# Antibody swaps against a DUF4332 domain-containing protein

The target is a DUF4332 domain-containing protein from Actinomycetota: MPSIEAIEDIGSRHQARLKAADLGSCQNLLTAGATRRGRRVISETVGVAESRVLEWVNKADLMRIRGVSTQYSALLEAVGVDSIRKLRRSRLAQLHQALLDANDSRRNPLVQRLPSHGQIKGWIGQAKRLPQLVK

The starting antibody Fv, with heavy (HC) and light (LC) chains each numbered sequentially: VH: EVQLVESGGGLVQPGGSLKLSCAASGFIFSLYFMNWVRQAPGKGLEWVARINNPINGSDTYYADSVKDRFTISRDDSKNTAYLQMNNLKTEDTAVYYCARKEPRRDSGFDYWGQGTLVTVSS VL: QTVVTQEPSLTVSPGGTVTLTCGSSTGAITDDESANWVQQKPGQAPRGLIGSDDERLSGTPARFSGSLLGGKAALTLSGVQPEDEAEYYCLLLSETYAVFGGGTKLTVL

Folding the sequences together gives this model.
């Protein structure tokens, strides 16, 4: 799983605090923050609210989806689909069009190759079948 | 060029209704959250309502002062957001602005309309 | 319910530096909330300046900077220009609500 730098919402000061706490990878962040008690520990250590930690953990959880690269994660974030739960409820045609529009509307595209209809279908299917880790 | 144009304001008696429109252009409307913000004469800004983009369920949120009386909606085929205002009170008198927000939780209101005046008076 | 407090007015000389503050009635601004800044000049519609505590929005001059200081949000103007005379609103955003402060009237003399 990638660095926490793949999560756009984590500002540079929070990234530094997370890295100092050995939470610089999405895997470590997800593992430590999967439970409410773990999120409270991260919250106290980094100096952010538990709800903010949950948001970061949900985005790290998204990285469990096979084929969701750091670039594709940024694209999903750009349309507001930033958790397994949101991805799970997404409609395929609507999400595909939203990702296309978000990337094409940018002066500098977030991705060089848009995800195919089949790739997005696979992501949604995985999101529906993955066991819940974040409690 | 991003543009937001509000319309539908006017004079209405207490207990009446109005529907405001916010016509959008220069951007892909369906990607954005839309907000209504009002400003009573000589007063500050007050947030009224938000509607999320369709990919996020078009979820709606309201200030307590307008909850159950106002309804925010959107028609993405017309690039337009709406505010249905029912059971209007004199304290609802204000200039109503629409404002665009990126779908990120922490993003600000980057573009605003010029506003439409609603006057609730006997 | 949350009340957002700002200085009612501040005065600064052209070329000077001024810092506007924004506090929450519930204590230090939490990371559940983001601080945003909106400018409104007399007779004009509001204009977004700062989002996400410190992110300049499109068209915001570099002399404007946002920060979090001591549990409050801050907007710092360095090298103030006469056209910066305006009212500045702090906006605290959360997932389900938004609250504006009362605004700070900045006078440039």
């Amino acid at each position: 799983m990638p660095s926490i730098e793949a999560i756009e919402d984590i500002g540079s000061r929070h990234q530094a605090r997370l890295k100092a706490a050995d939470l610089g990878s999405c895997q470590n962040l997800l593992t430590a923050g999967a439970t409410r008690r773990g999120r409270r520990v991260i919250s106290e250590t980094v100096g952010v609210a538990e709800s903010r930690v949950l948001e970061w953990v949900n985005k790290a959880d998204l990285m469990r989806i096979r084929g969701v690269s750091t670039q594709y994660s940024a694209l999903l974030e750009a349309v507001g689909v930033d958790s397994i739960r949101k991805l799970r409820r997404s409609r395929l045609a609507q999400l595909h069009q939203a990702l296309l529009d978000a990337n094409d509307s940018r002066r500098n595209p977030l991705v060089q190759r848009l995800p195919s209809h089949g790739q997005i279908k696979g992501w949604i299917g995985q999101a529906k079948r993955l066991p819940q880790l974040v409690k | 060029e991003v543009q937001l144009v509000e319309s539908g304001g006017g004079l209405v008696q207490p207990g009446g209704s109005l529907k405001l429109s916010c016509a959008a252009s220069g951007f892909i409307f369906s990607l954005y959250f839309m907000n209504w913000v009002r400003q009573a004469p000589g007063k500050g800004l007050e947030w009224v309502a938000r509607i999320n983009n369709p990919i996020n369920g078009s979820d709606t949120y309201y200030a307590d002062s307008v909850k159950d009386r106002f309804t925010i909606s959107r028609d993405d085929s017309k690039n337009t957001a709406y505010l249905q205002m029912n059971n209007l009170k004199t304290e609802d008198t204000a200039v109503y602005y629409c404002a665009r927000k990126e779908p990120r939780r922490d993003s600000g209101f980057d573009y605003w309309g010029q506003g439409t005046l609603v006057t609730v008076s006997s | 319910q949350t009340v957002v407090t700002q200085e009612p007015s501040l005065t600064v000389s052209p070329g000077g530096t001024v810092t506007l503050t924004c506090g929450s009635s519930t204590g230090a601004i939490t990371d559940d909330e983001s601080a945003n800044w909106v400018q409104q000049k007399p007779g004009q519609a509001p204009r977004g300046l700062i989002g996400s505590d410190d992110e300049r929005l499109s068209g915001t001059p570099a002399r404007f900077s946002g920060s979090l200081l001591g549990g409050k949000a801050a907007l710092t103007l360095s090298g103030v220009q006469p056209e910066d005379e305006a009212e500045y609103y702090c906006l605290l955003l959360s997932e389900t609500y938004a609250v504006f402060g009362g605004g700070t009237k900045l006078t440039v003399l």

Every structure and binding outcome described here comes from computational prediction, with nothing measured.

## Step 1: HC I55->Y

What happens when this CDR-H2 isoleucine becomes a tyrosine?

The variant is predicted to bind worse. HC I55 rests against target V79, Q94 and L95, whereas tyrosine yields no reliable pose. The ring may be too large for this spot.

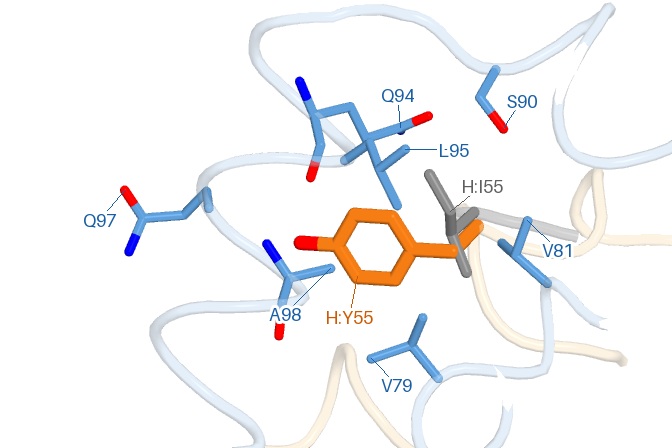
HC I55->Y is overlaid on the earlier pose near target V79, Q94 and L95, with the old side chain gray, the new one orange and target residues blue. Here and below, any dashes link polar atoms that lie close in one sampled model; the text goes by what most predictions agree on, which may be fewer bonds.

## Step 2: HC D59->R

How does reversing a charge in CDR-H2 fare?

It is predicted to bind worse than the start. HC D59 forms a salt bridge with target R89, and with arginine the complex cannot be placed reliably. Repulsion between two positive side chains is a likely reason.

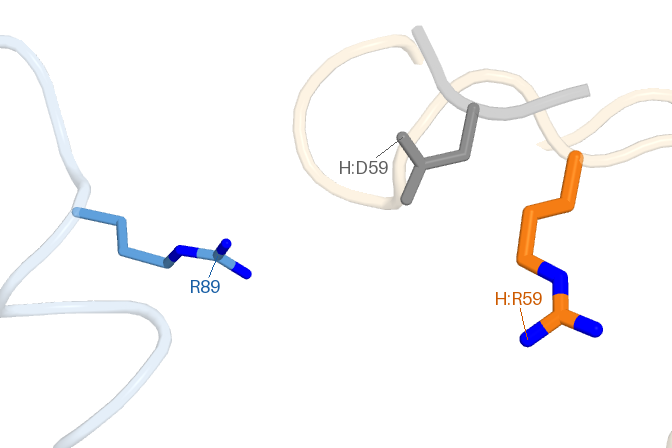
HC D59->R is shown beside target R89.

## Step 3: HC N56->T

What does threonine do in place of this asparagine?

Predicted binding is worse, so the start remains the best design so far. HC N56 hydrogen-bonds to the backbone of target V79, while the variant has no dependable pose. Threonine may be too short to make that bond.

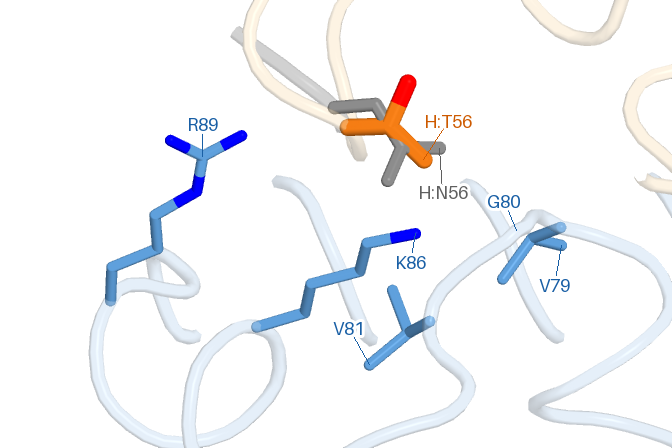
HC N56->T is overlaid on the earlier pose near target V79, G80 and V81.

## Step 4: HC I55->V

What if the isoleucine is trimmed to valine?

This design is predicted to bind better, and the swap is kept. The pose shifts, and isoleucine's contact with target V79, Q94 and L95 gives way to light touches on V79, V81, Q94 and A98. Together with the tyrosine result, this suggests that a smaller side chain lets the loop settle more comfortably.

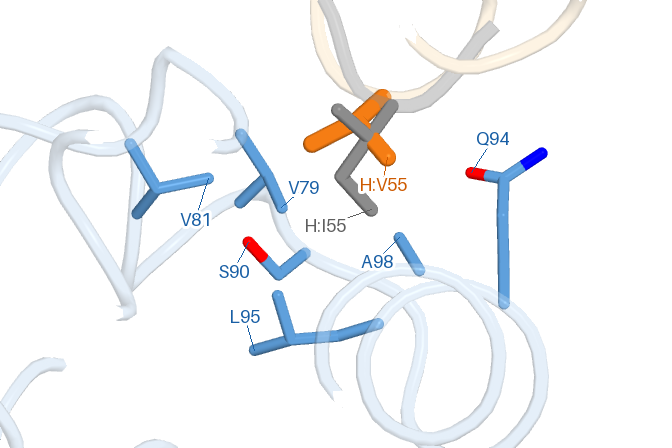
HC I55->V is shown among target V79, V81, Q94, L95 and A98.

## Step 5: HC P54->V + LC T30->G

How do a valine in CDR-H2 and a glycine in CDR-L1 affect the design?

Predicted binding is essentially unchanged, and neither swap is kept. Proline and valine at HC 54 both just graze target Q94, and neither residue at LC 30 makes lasting contact.

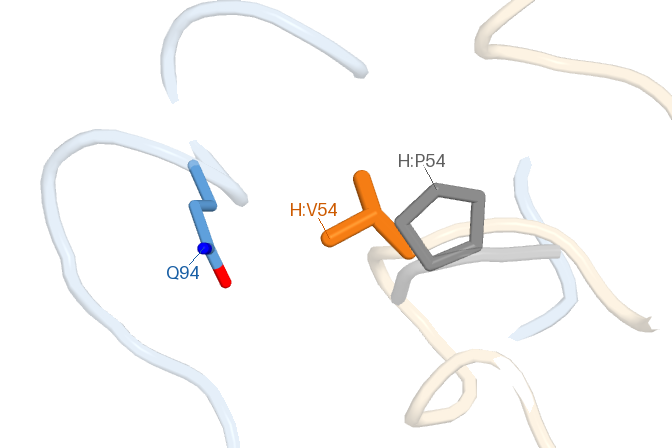
HC P54->V is shown beside target Q94.

## Step 6: HC N56->S

What comes of putting serine at HC 56?

The variant is predicted to bind far worse. In the best design so far, asparagine hydrogen-bonds to the backbone of target V79 and G80 and leans on G80. Serine, like threonine, gives no trustworthy pose, suggesting that a short hydroxyl side chain cannot replace the amide.

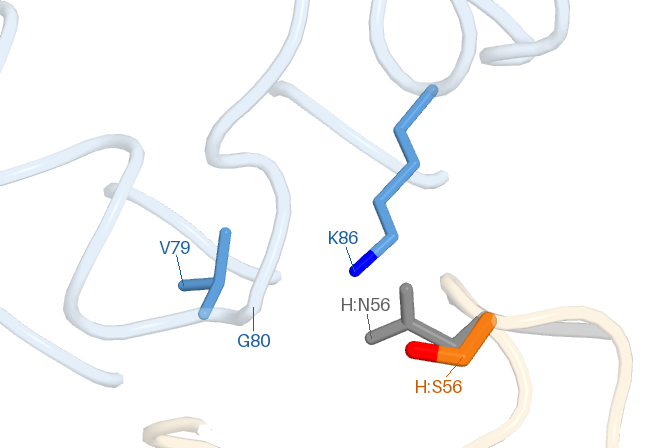
HC N56->S is overlaid on the earlier pose near target V79, G80 and K86.

## Step 7: HC D106->F + LC T30->S

What follows from a phenylalanine in CDR-H3 and a serine in CDR-L1?

The pair is predicted to bind far better, and both swaps carry forward. HC 106 trades a salt bridge with target R52 for contact with S51 and E55, while LC 30 goes from no lasting contact to brushing target R36.

The pose also shifts. HC V55 settles against target A98, and HC N56 stops leaning on G80. HC R105 leaves target E55 for a salt bridge with D82, near the like-charged K86. The ring may cover the target helix well, but neither swap is tested alone.

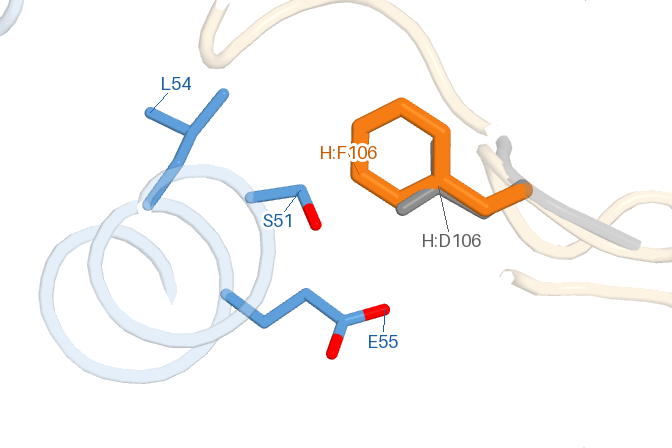
HC D106->F is shown near target S51, L54 and E55, with the old binder overlaid on the new pose.

## Step 8: HC P54->T + HC G57->E

What happens when CDR-H2 takes on a threonine and a glutamate?

The design is predicted to bind far worse. HC T54 sits closer against target Q94 than proline does. HC G57 only skims target R89, whereas glutamate lies against R91 and forms a salt bridge with it. HC I28 moves from target D101 to S105. These contacts do not explain the drop; losing proline and glycine may disturb the loop's shape.

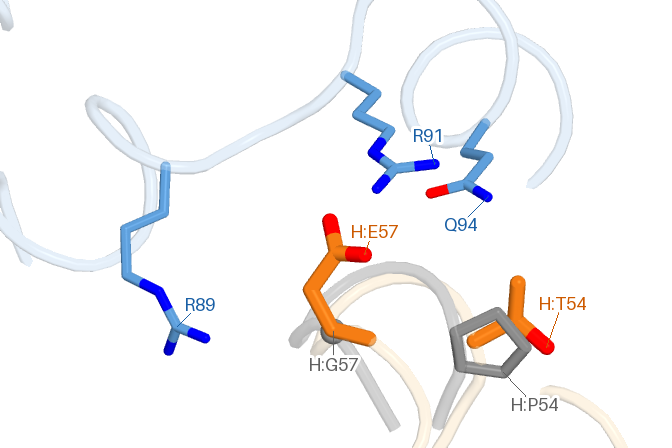
HC P54->T + HC G57->E are shown with target R89, R91 and Q94.

## Step 9: HC R104->S

How does serine compare with this CDR-H3 arginine?

Binding is predicted to be far worse. Arginine lies against target E77, which serine scarcely reaches. A long, positive side chain probably suits this acidic neighborhood.

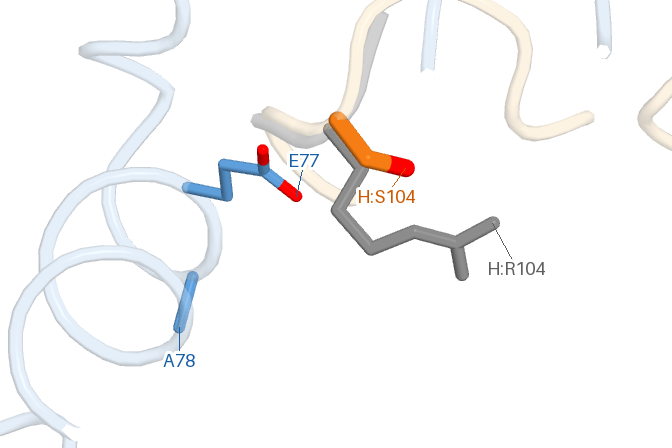
HC R104->S is shown beside target E77 and A78.

## Step 10: HC F106->Y + LC E55->D

What is the effect of adding a hydroxyl to the ring and shortening a CDR-L2 acid?

This combination is predicted to bind far worse. Phenylalanine rests on target S51 and E55, but tyrosine only grazes the latter. LC 55 loses its faint contact with target R52, and the salt bridge from LC D32 to target R36 disappears. Both swaps are chemically modest, and either could be responsible.

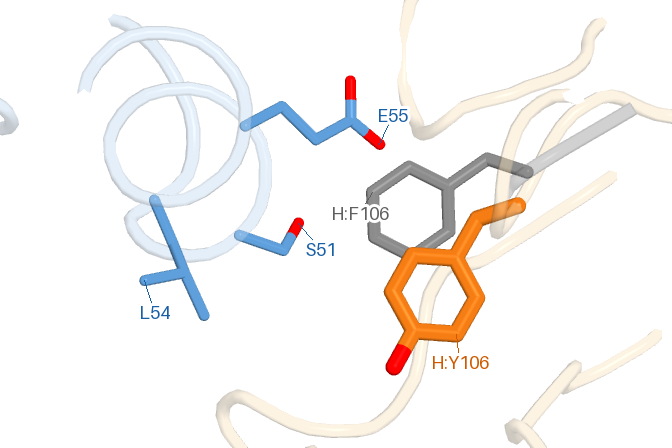
HC F106->Y is shown near target S51, L54 and E55.

## Step 11: HC R105->Y

What if tyrosine replaces the arginine at HC 105?

The prediction is far worse binding. Tyrosine contacts target E55 and K86 but gives up arginine's salt bridge with D82. LC D32 also loses its bridge to target R36. These losses seem to outweigh any relief from separating like charges, at HC 105 with target K86 and at LC E95 with target D82.

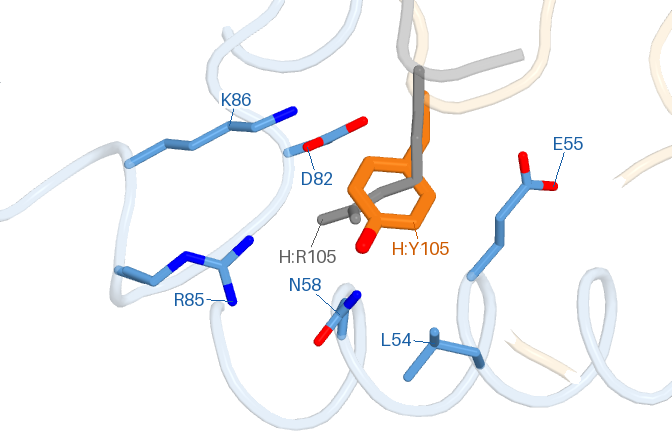
HC R105->Y is shown among target E55, D82 and K86.

## Step 12: LC D31->S

How does the design respond when this CDR-L1 aspartate becomes serine?

It is predicted to bind better and becomes the best design so far. Aspartate forms salt bridges with target R36 and R39 but presses against the negative E50. Serine stays against target E50, adds a backbone hydrogen bond with it, and hydrogen-bonds to R39. HC R105 and HC F106 also gain contact with target L54. A neutral, polar residue plausibly suits this patch of mixed charge.

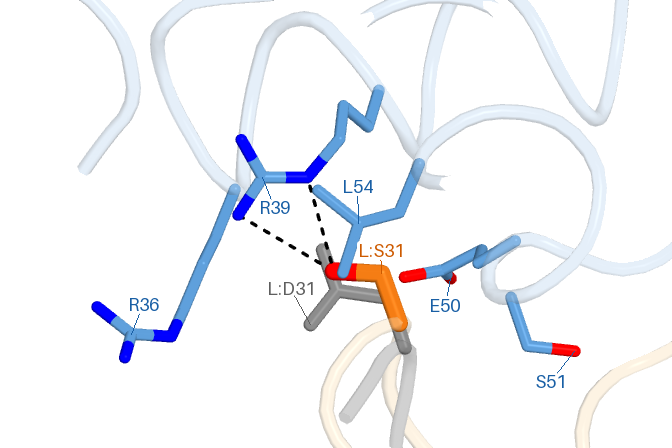
LC D31->S is shown with target R36, R39 and E50.

## Step 13: HC D59->W + HC R105->Y

What do two aromatic rings do in place of two charges?

They give a design predicted to bind far worse. Tryptophan merely brushes target R89, and tyrosine makes a backbone hydrogen bond with target D82, each replacing a salt bridge. LC E95 loses its bridge to target K86, although HC I28 and HC P103 gain contact with target S105 and G80, respectively. Tyrosine alone fares badly in step 11, so tryptophan's share is unclear.

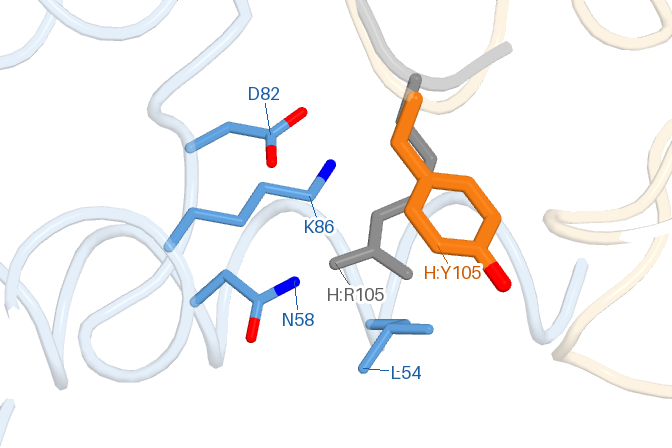
HC R105->Y is shown near target L54, D82 and K86.

## Step 14: HC N56->D + LC E95->P

What results from an aspartate in CDR-H2 and a proline in CDR-L3?

Predicted binding is far worse. HC 56 exchanges its hydrogen bond to the target V79 backbone for salt bridges with K86 and R89. LC E95 bridges to target K86 while sitting near D82, and proline makes no lasting contact. HC R105 loses target D82, and HC V55 loses A98. The new bridges apparently cannot compensate, though the two swaps' effects cannot be separated.

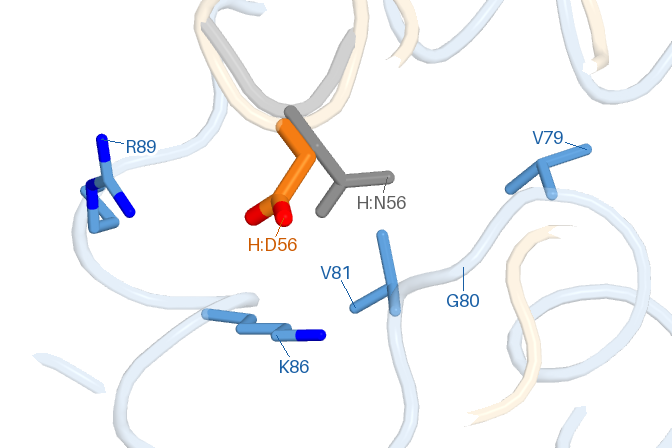
HC N56->D is shown among target V79, K86 and R89.

## HC I55->V + HC D106->F + LC T30->S + LC D31->S

The best design overall carries these swaps and is predicted to bind far better than the start: VH: EVQLVESGGGLVQPGGSLKLSCAASGFIFSLYFMNWVRQAPGKGLEWVARINNPVNGSDTYYADSVKDRFTISRDDSKNTAYLQMNNLKTEDTAVYYCARKEPRRFSGFDYWGQGTLVTVSS VL: QTVVTQEPSLTVSPGGTVTLTCGSSTGAISSDESANWVQQKPGQAPRGLIGSDDERLSGTPARFSGSLLGGKAALTLSGVQPEDEAEYYCLLLSETYAVFGGGTKLTVL

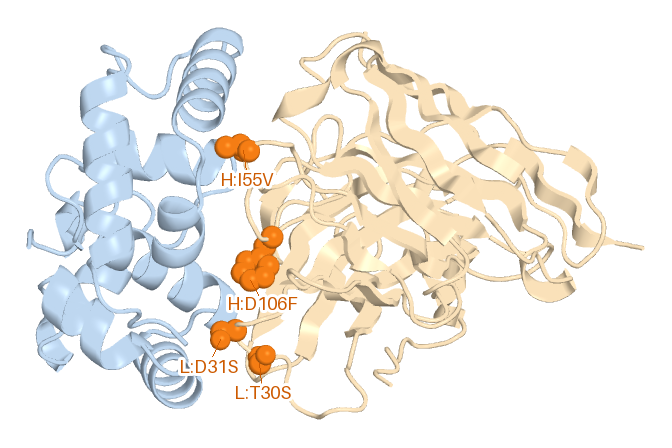
The whole final complex is shown with the target pale blue, the binder pale orange and side chains that differ from the start as orange spheres.

What does this target want from a binder?

Around target V79 and the helix from L95 to A102, the predictions favor nonpolar side chains at HC I28, L31, V55 and P103, with position 55 kept small. They also favor amides at HC N53 and N56 for the target V79 backbone, and an acid at HC 59 for target R89.

In CDR-H3, they favor arginines at HC 104 and 105, which in the final design bridge to target E55 and D82, and phenylalanine at HC 106 against target S51, L54 and E55. Neutral LC S31 suits the spot beside target E50. Acids meet the target's positive residues: LC D32 pairs with R36, LC D54 and LC E55 with R52, and LC E95 with K86.

The predictions argue against tyrosine at HC 55, short hydroxyl side chains at HC 56, a positive charge at HC 59, and replacing HC R104 or R105. Extra salt bridges alone are a poor guide, since steps 8 and 14 create new ones and are still predicted to bind far worse.